# A nanobody against a pneumococcal NrdI-like protein

The target, a putative NrdI-like protein from Streptococcus pneumoniae: MKTISLVYISLSGNTESFVTRLKDYLLSQYKRIEVQKIHIKDLVKEGKNFYEMDHPYVAFLPTYLEGGNGVDNGDVEILTTPVGDFIAYGNNASKCFGVVGSGNRNFNNQYCLTAKQYSQRFGFPVLADFEMRGMLEDIKHVAAIIADLYELEKEN

The starting binder, a nanobody (VHH): QLQLVESGGGLVQAGGSLRLSCTASGSPSGMGWFRQGPGKEREFVAVIFLRSGETYYVDSVKGRFTISRDNAKNTLYLQMNSLKSEDTAVYYCAAHTRRGWKFIYWGKGTRVTVSS

In silico complex, binder last:
């Protein structure tokens, strides 16, 4: 039994939709797995303490920025900073396989910039990106990456 | 412990090409390249996932760099075309493994200098 943890924050519902569909897809394709969704906003709203992860996880970050143009240091993360606080807590950064970014390509240089900022801050890769709530092909793409990282076995 | 050995760095003129290599011990689940330019923090460049073949590139190198591997030689490559002065950096090979307490392993790096 392998436990896959999807750590995320969702403000508009797009990330929630992606992570939920990703979980369902993974469970349909791979055997002997458990998929945990960890919505950081729920932890904060329920007054729960952050905790150290005891196994690897993948982080999902929509892009919400204030200021800047995506090129210099004026791009300030807003609304999603609790995810960074969770990753920085204890040894959680060392357990993160990487980050999947999401955004809107109409923002040009700012597209998925928060994921890039996290990759630079914490030293893990950007694994993938998708627009808005993502398409089925985005789900399949991210699932294949997760299967490689966790060494998952397909259902027959 | 996973060991990573890079090679192929050097001096090249802007617009030129260079191919980096990285040999890995063991069986990582994903491999990639990071780089650190003069006076800058280390940044992600590209990754390939070894079972699926999926790849991801930072926007600044898309269309110019290609990450690939040779299964027979257990070797990761980064083909760098249309090089720019801003590509000047020490390039580090990195790998993921699910085993152990460390999930990203690093090589010692190989220096790439792009002259104008």
């Amino acid at each position: 039994m392998k436990t896959i943890s999807l750590v995320y924050i969702s403000l508009s519902g797009n990330t929630e939709s992606f992570v939920t569909r990703l979980k369902d897809y993974l469970l349909s394709q791979y055997k002997r797995i458990e998929v945990q969704k960890i919505h950081i906003k729920d932890l904060v709203k329920e007054g729960k303490n952050f905790y150290e992860m005891d196994h690897p996880y993948v982080a999902f970050l929509p892009t919400y920025l204030e200021g800047g143009n995506g090129v210099d240091n004026g791009d300030v993360e807003i609304l999603t900073t609790p995810v960074g606080d969770f990753i920085a807590y204890g040894n959680n950064a060392s357990k993160c396989f990487g980050v999947v970014g999401s955004g809107n390509r109409n923002f040009n240089n700012q597209y998925c910039l928060t994921a890039k900022q996290y990759s630079q801050r914490f030293g893990f890769p950007v694994l993938a990106d998708f627009e808005m709530r993502g398409m089925l092909e985005d789900i399949k793409h991210v699932a294949a990456i997760i299967a490689d990282l966790y060494e998952l076995e397909k259902e027959n | 412990q996973l060991q990573l050995v890079e090679s192929g760095g050097g001096l090249v003129q802007a617009g030129g090409s260079l191919r980096l290599s990285c040999t890995a011990s063991g069986s990582p689940s994903g491999m990639g390249w990071f780089r650190q330019g003069p006076g800058k923090e280390r940044e992600f460049v590209a990754v390939i996932f070894l079972r699926s073949g999926e790849t991801y590139y930072v926007d600044s190198v898309k269309g110019r760099f290609t990450i690939s591997r040779d299964n027979a030689k257990n070797t990761l490559y980064l083909q760098m075309n249309s090089l720019k002065s801003e590509d000047t950096a020490v390039y580090y090979c990195a790998a993921h493994t699910r085993r152990g307490w460390k999930f990203i392993y690093w090589g010692k790096g190989t220096r790439v200098t792009v002259s104008s």

The site centres on a nonpolar patch formed by target Phe97, Phe124, Pro125, Val126 and Leu127. An adjoining helix presents His141, Ile145, Asp148 and Leu149, while Lys2, Lys95 and Glu151 supply charged groups nearby. Residues are numbered sequentially along each chain, not by an antibody scheme.

All structures and outcomes here are computed predictions, and none comes from an experiment. Each variant is made from the best design so far and compared with it.

## Glu54Val and Tyr56Val

Binder Glu54 hydrogen-bonds to target His141 and touches Ile145. Binder Tyr56 lies along target residues Val126 to Asp129, hydrogen-bonding to the last. With valine at both positions, the variant is expected to be a weaker binder and is set aside.

No reliable pose emerges. Valine probably lacks the reach to replace the tyrosine ring, and its side chain cannot hydrogen-bond, but either mutation could be responsible.

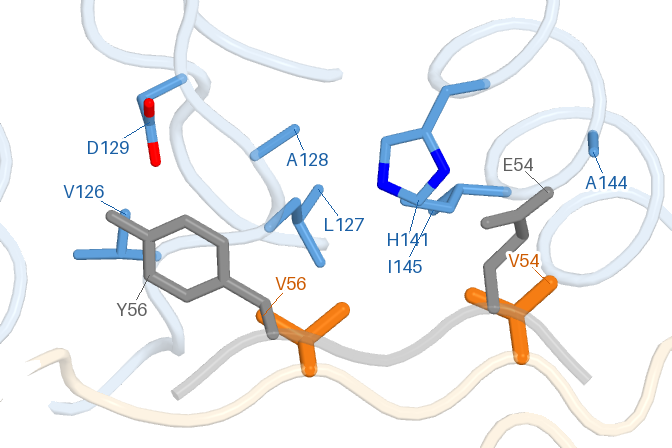
Tyr56Val and Glu54Val, with old side chains gray, new ones orange, and target residues including Val126, Asp129 and His141 blue. In every panel, a dashed line is a polar contact in that particular model; the discussion ignores those that don't recur across predictions.

## Ser29Phe and Phe103Gln

Binder Ser29 rests against target Leu149, and binder Phe103 against target Pro56, Ser94 and Lys95. The calculation strongly disfavors replacing them with phenylalanine and glutamine, so the starting design stays.

The binder cannot be placed with confidence. A ring may crowd the space that serine occupies, and glutamine offers less nonpolar surface than phenylalanine.

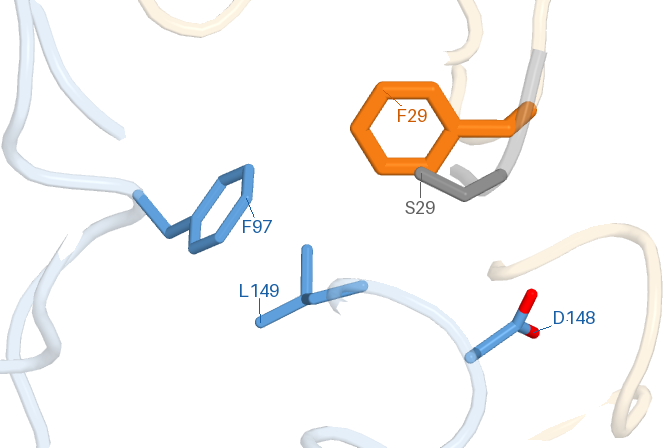
Ser29Phe beside target Phe97, Asp148 and Leu149.

## Leu50Trp and His96Leu

Binder Leu50 only grazes target Asp148. Binder His96 sits among target Phe97, Pro125 and Leu149, hydrogen-bonding to the Phe97 backbone. Together the mutations are predicted to strengthen binding greatly, and both are carried forward.

Trp50 remains marginal to the interface. Leu96 gives up the hydrogen bond but still meets Pro125 and Leu149, and binder Ser29 gains a bond to the target Asp148 backbone. Leucine plausibly suits this oily patch better than histidine, which is costlier to remove from water, although a contribution from Trp50 cannot be excluded.

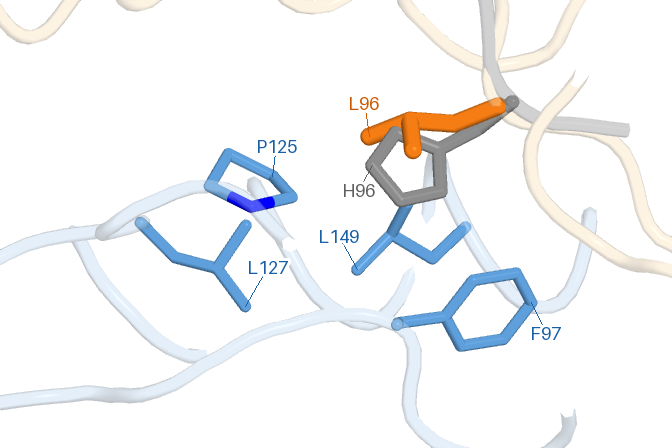
His96Leu among target Phe97, Pro125, Leu127 and Leu149.

## Tyr56Met and Arg98Trp

Binder Tyr56 covers target Val126 to Asp129, while binder Arg98 leans on target Phe97 and Tyr150. Introducing methionine and tryptophan leaves predicted binding about the same, and neither is kept.

Met56 covers the same stretch without the hydrogen bond. Trp98 touches target Lys2, Phe97 and Leu149 and hydrogen-bonds to Glu151. Both replacements may be tolerated, or a gain may offset a loss.

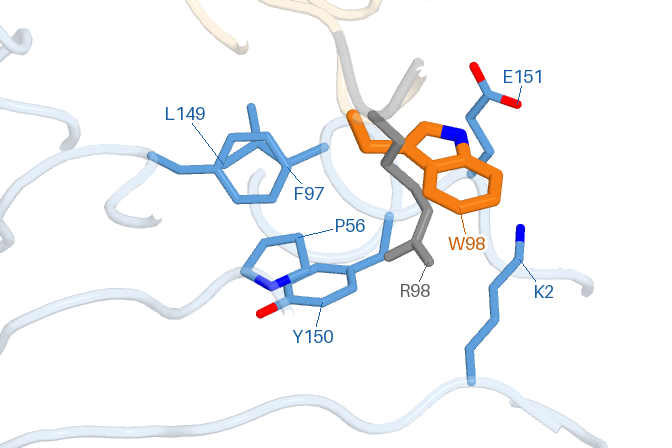
Arg98Trp with target Lys2, Phe97, Leu149, Tyr150 and Glu151.

## Arg51His and Thr97Tyr

Binder Arg51 forms a salt bridge with target Asp148 and hydrogen-bonds to the backbone of Ala147 and Leu152. Binder Thr97 just brushes target Phe97. This pair of mutations is expected to hurt considerably and is dropped.

His51 holds Asp148 only through its own backbone, and Tyr97 finds no lasting partner. Binder Ser29 leaves the helix, while contacts appear at target Lys116 and Gln120. Losing arginine's reach and charge may unsettle the interface, but so may the added bulk of tyrosine.

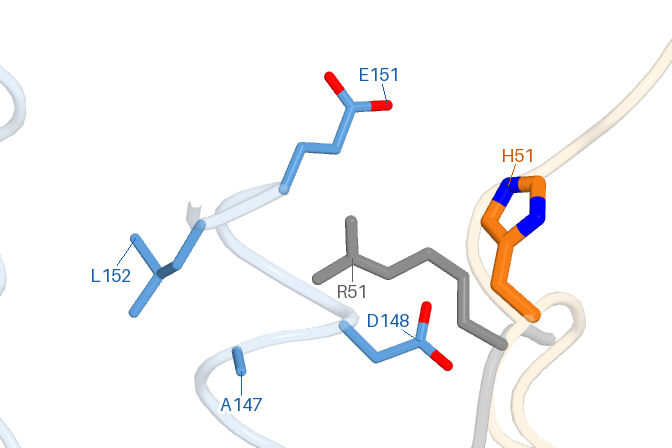
Arg51His near target Ala147, Asp148, Glu151 and Leu152.

## Glu54Leu and Arg98Ala

Binder Glu54 contacts target His141 and Ile145, and binder Arg98 contacts target Phe97 and Tyr150. With both charges removed, the variant is expected to be a stronger binder and becomes the best design so far.

Leu54 lies against His141, Ala98 hardly reaches the target, and binder Leu96 now meets Phe97. The contacts alone do little to explain the gain; avoiding the partial burial of charged groups is one possible reason.

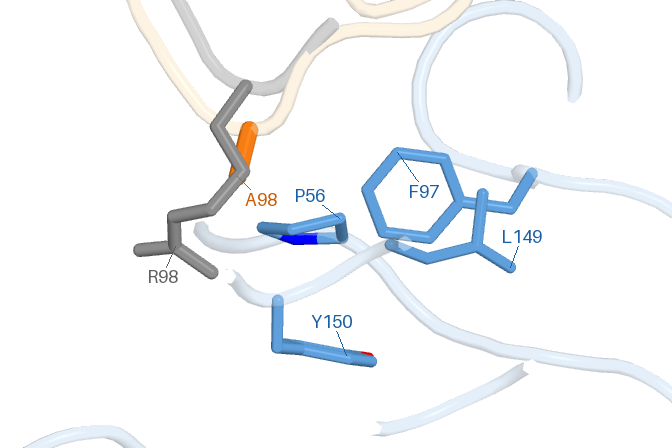
Arg98Ala with target Pro56, Phe97, Leu149 and Tyr150.

## Ala98Tyr and Phe103Pro

Binder Ala98 skims target Phe97, Leu149 and Tyr150, while binder Phe103 touches target Pro56 and Lys95. The calculation is essentially indifferent to tyrosine and proline here, and the pair is not adopted.

Tyr98 reaches target Lys2, Pro56 and Tyr150, and Pro103 settles against target Lys95, Cys96 and Phe97. Binder Trp101 gains a backbone hydrogen bond as binder Arg42 loses one, suggesting an even exchange.

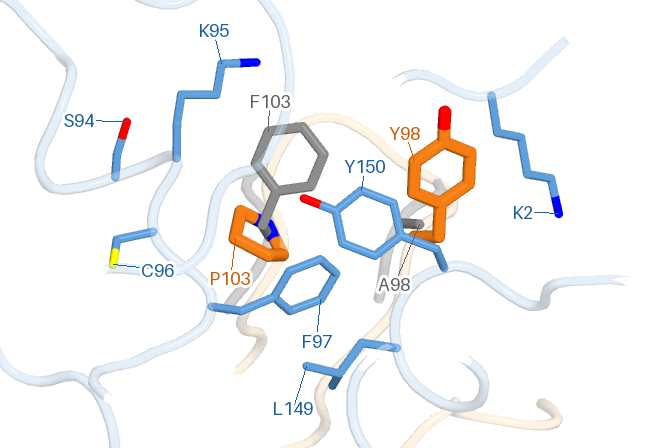
Phe103Pro and Ala98Tyr with target Lys2, Lys95, Phe97 and Tyr150.

## Ser29His and Val47Ala

Binder Ser29 now touches target Leu149 and hydrogen-bonds to its backbone. Binder Val47 lies at the fringe of target Pro125 and Val126. Mutating both is predicted to weaken binding sharply, and the variant is discarded.

There is no trustworthy pose to inspect. As with phenylalanine, a ring at position 29 may be too large, though shortening Val47 could also remove support within the nanobody.

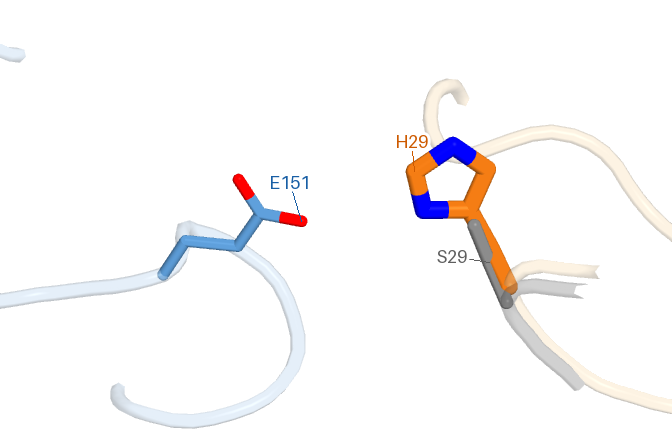
Ser29His near target Glu151, with the old binder laid onto the new pose.

## Ala98Tyr and Phe103Ala

Binder Ala98 again starts with only glancing contacts, and binder Phe103 against target Pro56 and Lys95. Tyrosine paired with alanine is slightly favored by the calculation, and both are carried forward.

Tyr98 hydrogen-bonds to target Lys2 and lies against Tyr150 and Glu151. Ala103 touches target Lys95 and Phe97 and makes a backbone-to-backbone hydrogen bond with Ser94, while the backbone of binder Trp101 bonds to Lys95. Only position 103 distinguishes this variant from the proline version. Alanine's small advantage may come from its less constrained backbone and free amide NH.

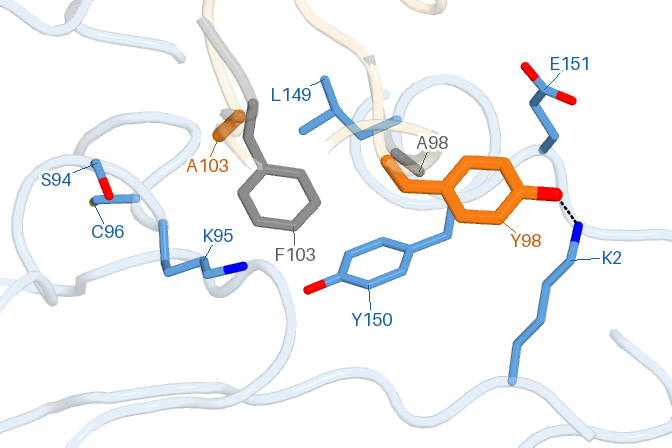
Phe103Ala and Ala98Tyr with target Lys2, Ser94, Lys95, Tyr150 and Glu151.

## Leu54Ile and Ala103Ile

Binder Leu54 touches target His141, and binder Ala103 pairs with the target Ser94 backbone. Isoleucine at both positions is expected neither to help nor to hurt, and is not retained.

Ile54 adds contact with target Ala144 and Ile145, and Ile103 with target Pro56 and Cys96. However, the hydrogen bonds to Ser94 and Lys95 disappear, which may cancel the benefit of broader packing.

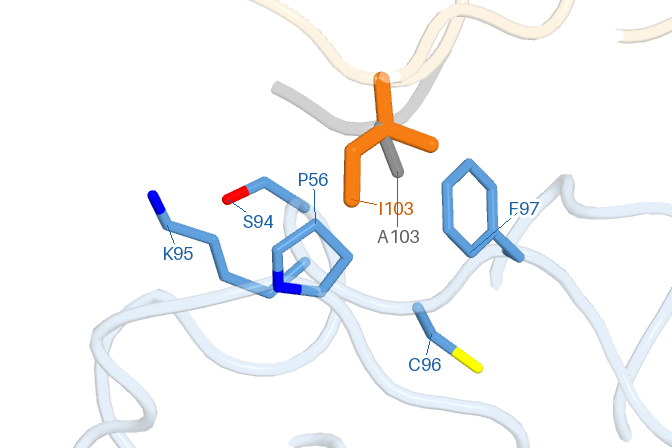
Ala103Ile beside target Pro56 and Ser94 to Phe97.

## Thr97Arg and Ala103Val

Binder Thr97 scarcely meets target Pro56 and Phe97, whereas binder Ala103 engages target Ser94, Lys95 and Phe97. The variant is expected to be a much weaker binder and is set aside.

Its pose is uncertain, so contacts offer no explanation. Arginine may be hard to accommodate beside the nonpolar patch. Valine may contribute, but branching alone is an unconvincing cause, since isoleucine is tolerated at 103.

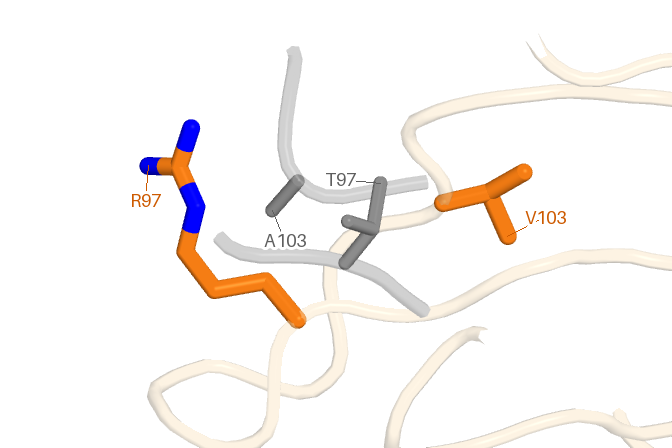
Ala103Val and Thr97Arg, with the old binder laid onto the new pose and no target residue close enough to draw.

## Arg99Ile and Ile104Trp

Binder Arg99 forms a salt bridge with target Glu151, and binder Ile104 rests on target Phe124. These mutations are disfavored by the calculation, so both residues stay.

Ile99 makes no persistent contact. Trp104 hydrogen-bonds to the target Phe97 backbone and moves onto Pro125, which binder Phe34 and Leu96 no longer touch. The large indole may displace these neighbours, and the lost salt bridge could add to the cost.

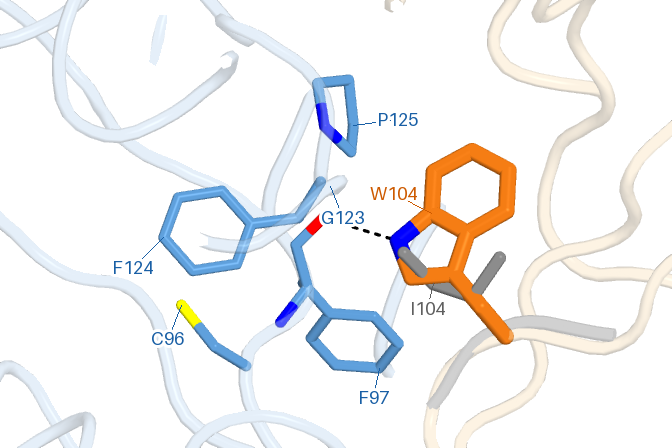
Ile104Trp with target Phe97, Phe124 and Pro125.

## Ser52Thr and Arg99Ser

Binder Ser52 hydrogen-bonds to target Asp148 through both backbone and side chain, while binder Arg99 pairs with target Glu151. Predicted binding hardly changes with threonine and serine, and neither is kept.

Thr52 preserves the bonds to Asp148, as its hydroxyl allows. Ser99 loses the salt bridge, but binder Ser29 now bonds to Glu151. The bridge therefore seems dispensable, at least in this setting.

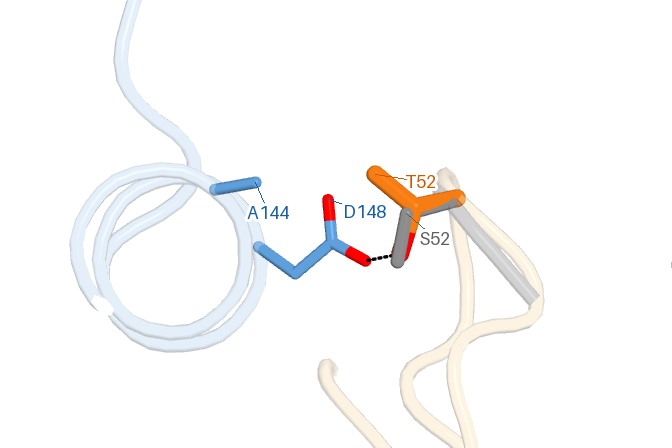
Ser52Thr beside target Ala144 and Asp148.

## Leu54Ile and Leu96Arg

Binder Leu54 meets target His141, and binder Leu96 nestles among target Phe97, Pro125 and Leu149. The variant is predicted to bind about as well as the best design so far, which stays.

Ile54 adds target Ile145. Arg96 still touches Phe97 and hydrogen-bonds to the backbone of target Ser94 and Cys96, while several neighbouring polar contacts are lost. A long charged side chain can apparently replace leucine when its tip finds partners.

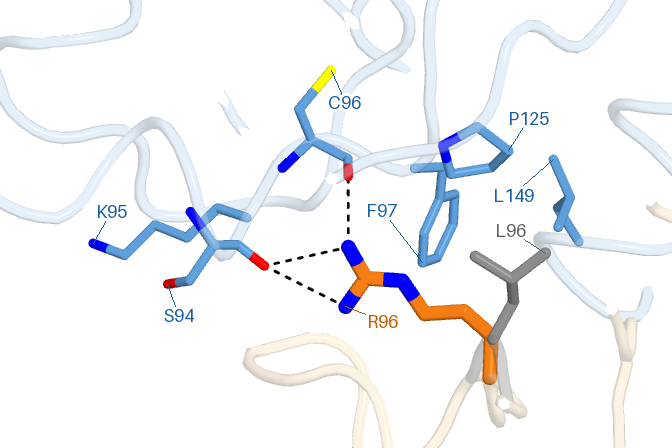
Leu96Arg with target Ser94, Cys96, Phe97, Pro125 and Leu149.

## Phe49Tyr and Ser52Asn

Binder Phe49 fits against target Leu127, Ile145, Asp148 and Leu149, and binder Ser52 bonds to Asp148. The calculation shows no real preference for tyrosine and asparagine, so they are not adopted.

Tyr49 retains the ring contacts and hydrogen-bonds to the Leu127 backbone. Asn52 holds Asp148 and adds a bond to the target Ala144 backbone. These extra bonds may merely replace ones otherwise made with water.

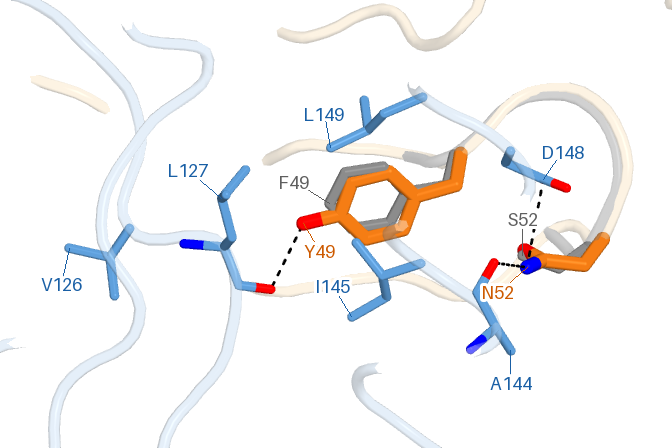
Phe49Tyr and Ser52Asn with target Leu127, Ala144, Ile145, Asp148 and Leu149.

## Phe49Leu and Ala103Val

Binder Phe49 spans target Leu127 and the helix, while binder Ala103 bonds to target Ser94. Leucine and valine in their place are predicted to weaken binding greatly and are dropped.

The binder adopts a different pose. Leu49 keeps target Asp148 and Leu149 but loses Leu127 and Ile145, and Val103 has no stable contact. The ring may be needed to bridge the site, although both variants carrying Val103 fare poorly, so the cause remains open.

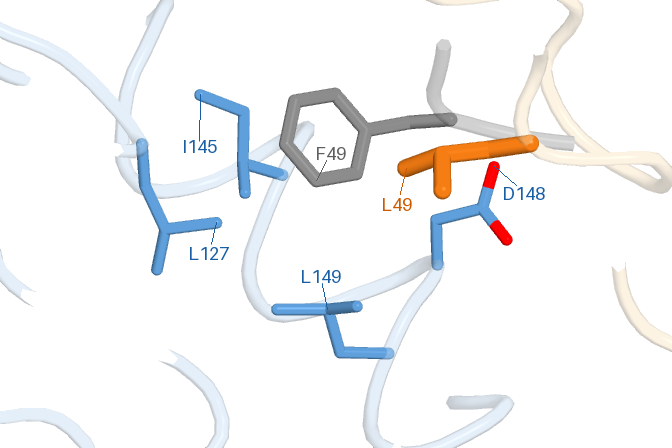
Phe49Leu among target Leu127, Ile145, Asp148 and Leu149.

## Arg51Val and Thr97Phe

Binder Arg51 holds target Asp148 and the backbone of Ala147 and Leu152, while binder Thr97 grazes target Pro56 and Phe97. The mutations are expected to make little difference and are not retained.

Val51 bonds to Asp148 through its backbone, binder Phe97 remains peripheral, and binder Ser29 and Leu54 gain contacts with the helix. Thus neither losing arginine nor adding a ring is necessarily costly. The contrast with Arg51His and Thr97Tyr may reflect the particular side chains or the different parent design.

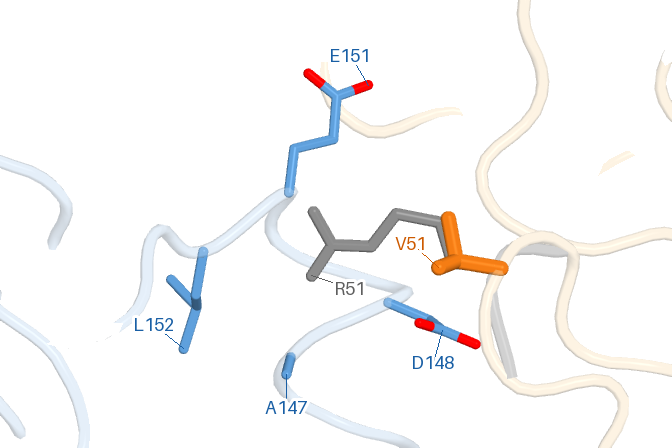
Arg51Val near target Ala147, Asp148, Glu151 and Leu152.

## Ser52His and Trp101Tyr

Binder Ser52 bonds to target Asp148, and binder Trp101 uses its backbone to bond to target Lys95. With histidine and tyrosine, predicted binding is effectively unchanged, and the variant is not kept.

His52 maintains the Asp148 bonds and touches target Ala144, while Tyr101 keeps the backbone bond. Both replacements appear able to do the same job as their predecessors.

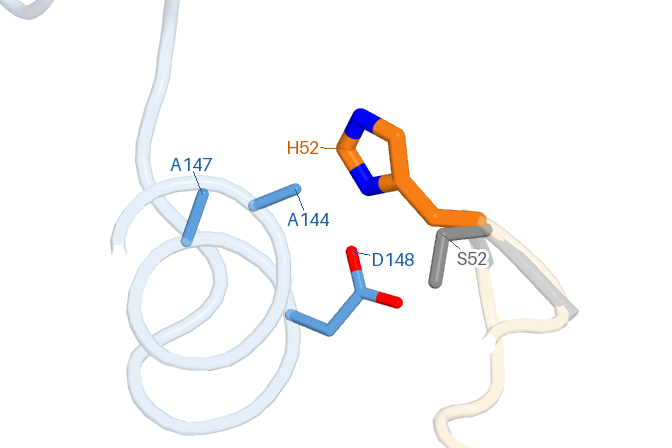
Ser52His beside target Ala144, Ala147 and Asp148.

## The best design overall

The final sequence is: QLQLVESGGGLVQAGGSLRLSCTASGSPSGMGWFRQGPGKEREFVAVIFWRSGLTYYVDSVKGRFTISRDNAKNTLYLQMNSLKSEDTAVYYCAALTYRGWKAIYWGKGTRVTVSS

Relative to the start, it carries Leu50Trp, Glu54Leu, His96Leu, Arg98Tyr and Phe103Ala. It is expected to be a much stronger binder, and its interface is modelled with confidence.

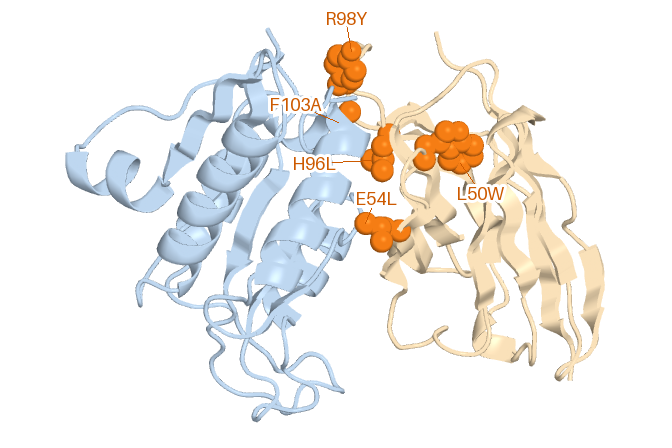
The final complex, with the target pale blue, the binder pale orange and side chains that differ from the start as orange spheres.

## What this target wants from a binder

The predictions favor nonpolar cover for the central patch. Binder Phe34, Phe44, Leu96 and Ile104 gather around target Phe124 and Pro125, while phenylalanine or tyrosine at binder position 49 links target Leu127 to the helix. Tyrosine or methionine at 56 has the length to follow target Val126 to Asp129.

Around this core, the calculation favors a hydrogen-bonding residue at binder position 52 for target Asp148, leucine or isoleucine at 54, and a small serine at 29. Tyr98 with Ala103 adds a slight advantage. The salt bridges from binder Arg51 and Arg99 can be replaceable, and extra hydrogen bonds do not reliably help.

The predictions caution against rings at binder position 29, arginine at 97, tryptophan at 104, leucine at 49, valine at 56 or 103, and His51 with Tyr97. Each caution comes from paired mutations, so it applies most firmly to the combinations tried.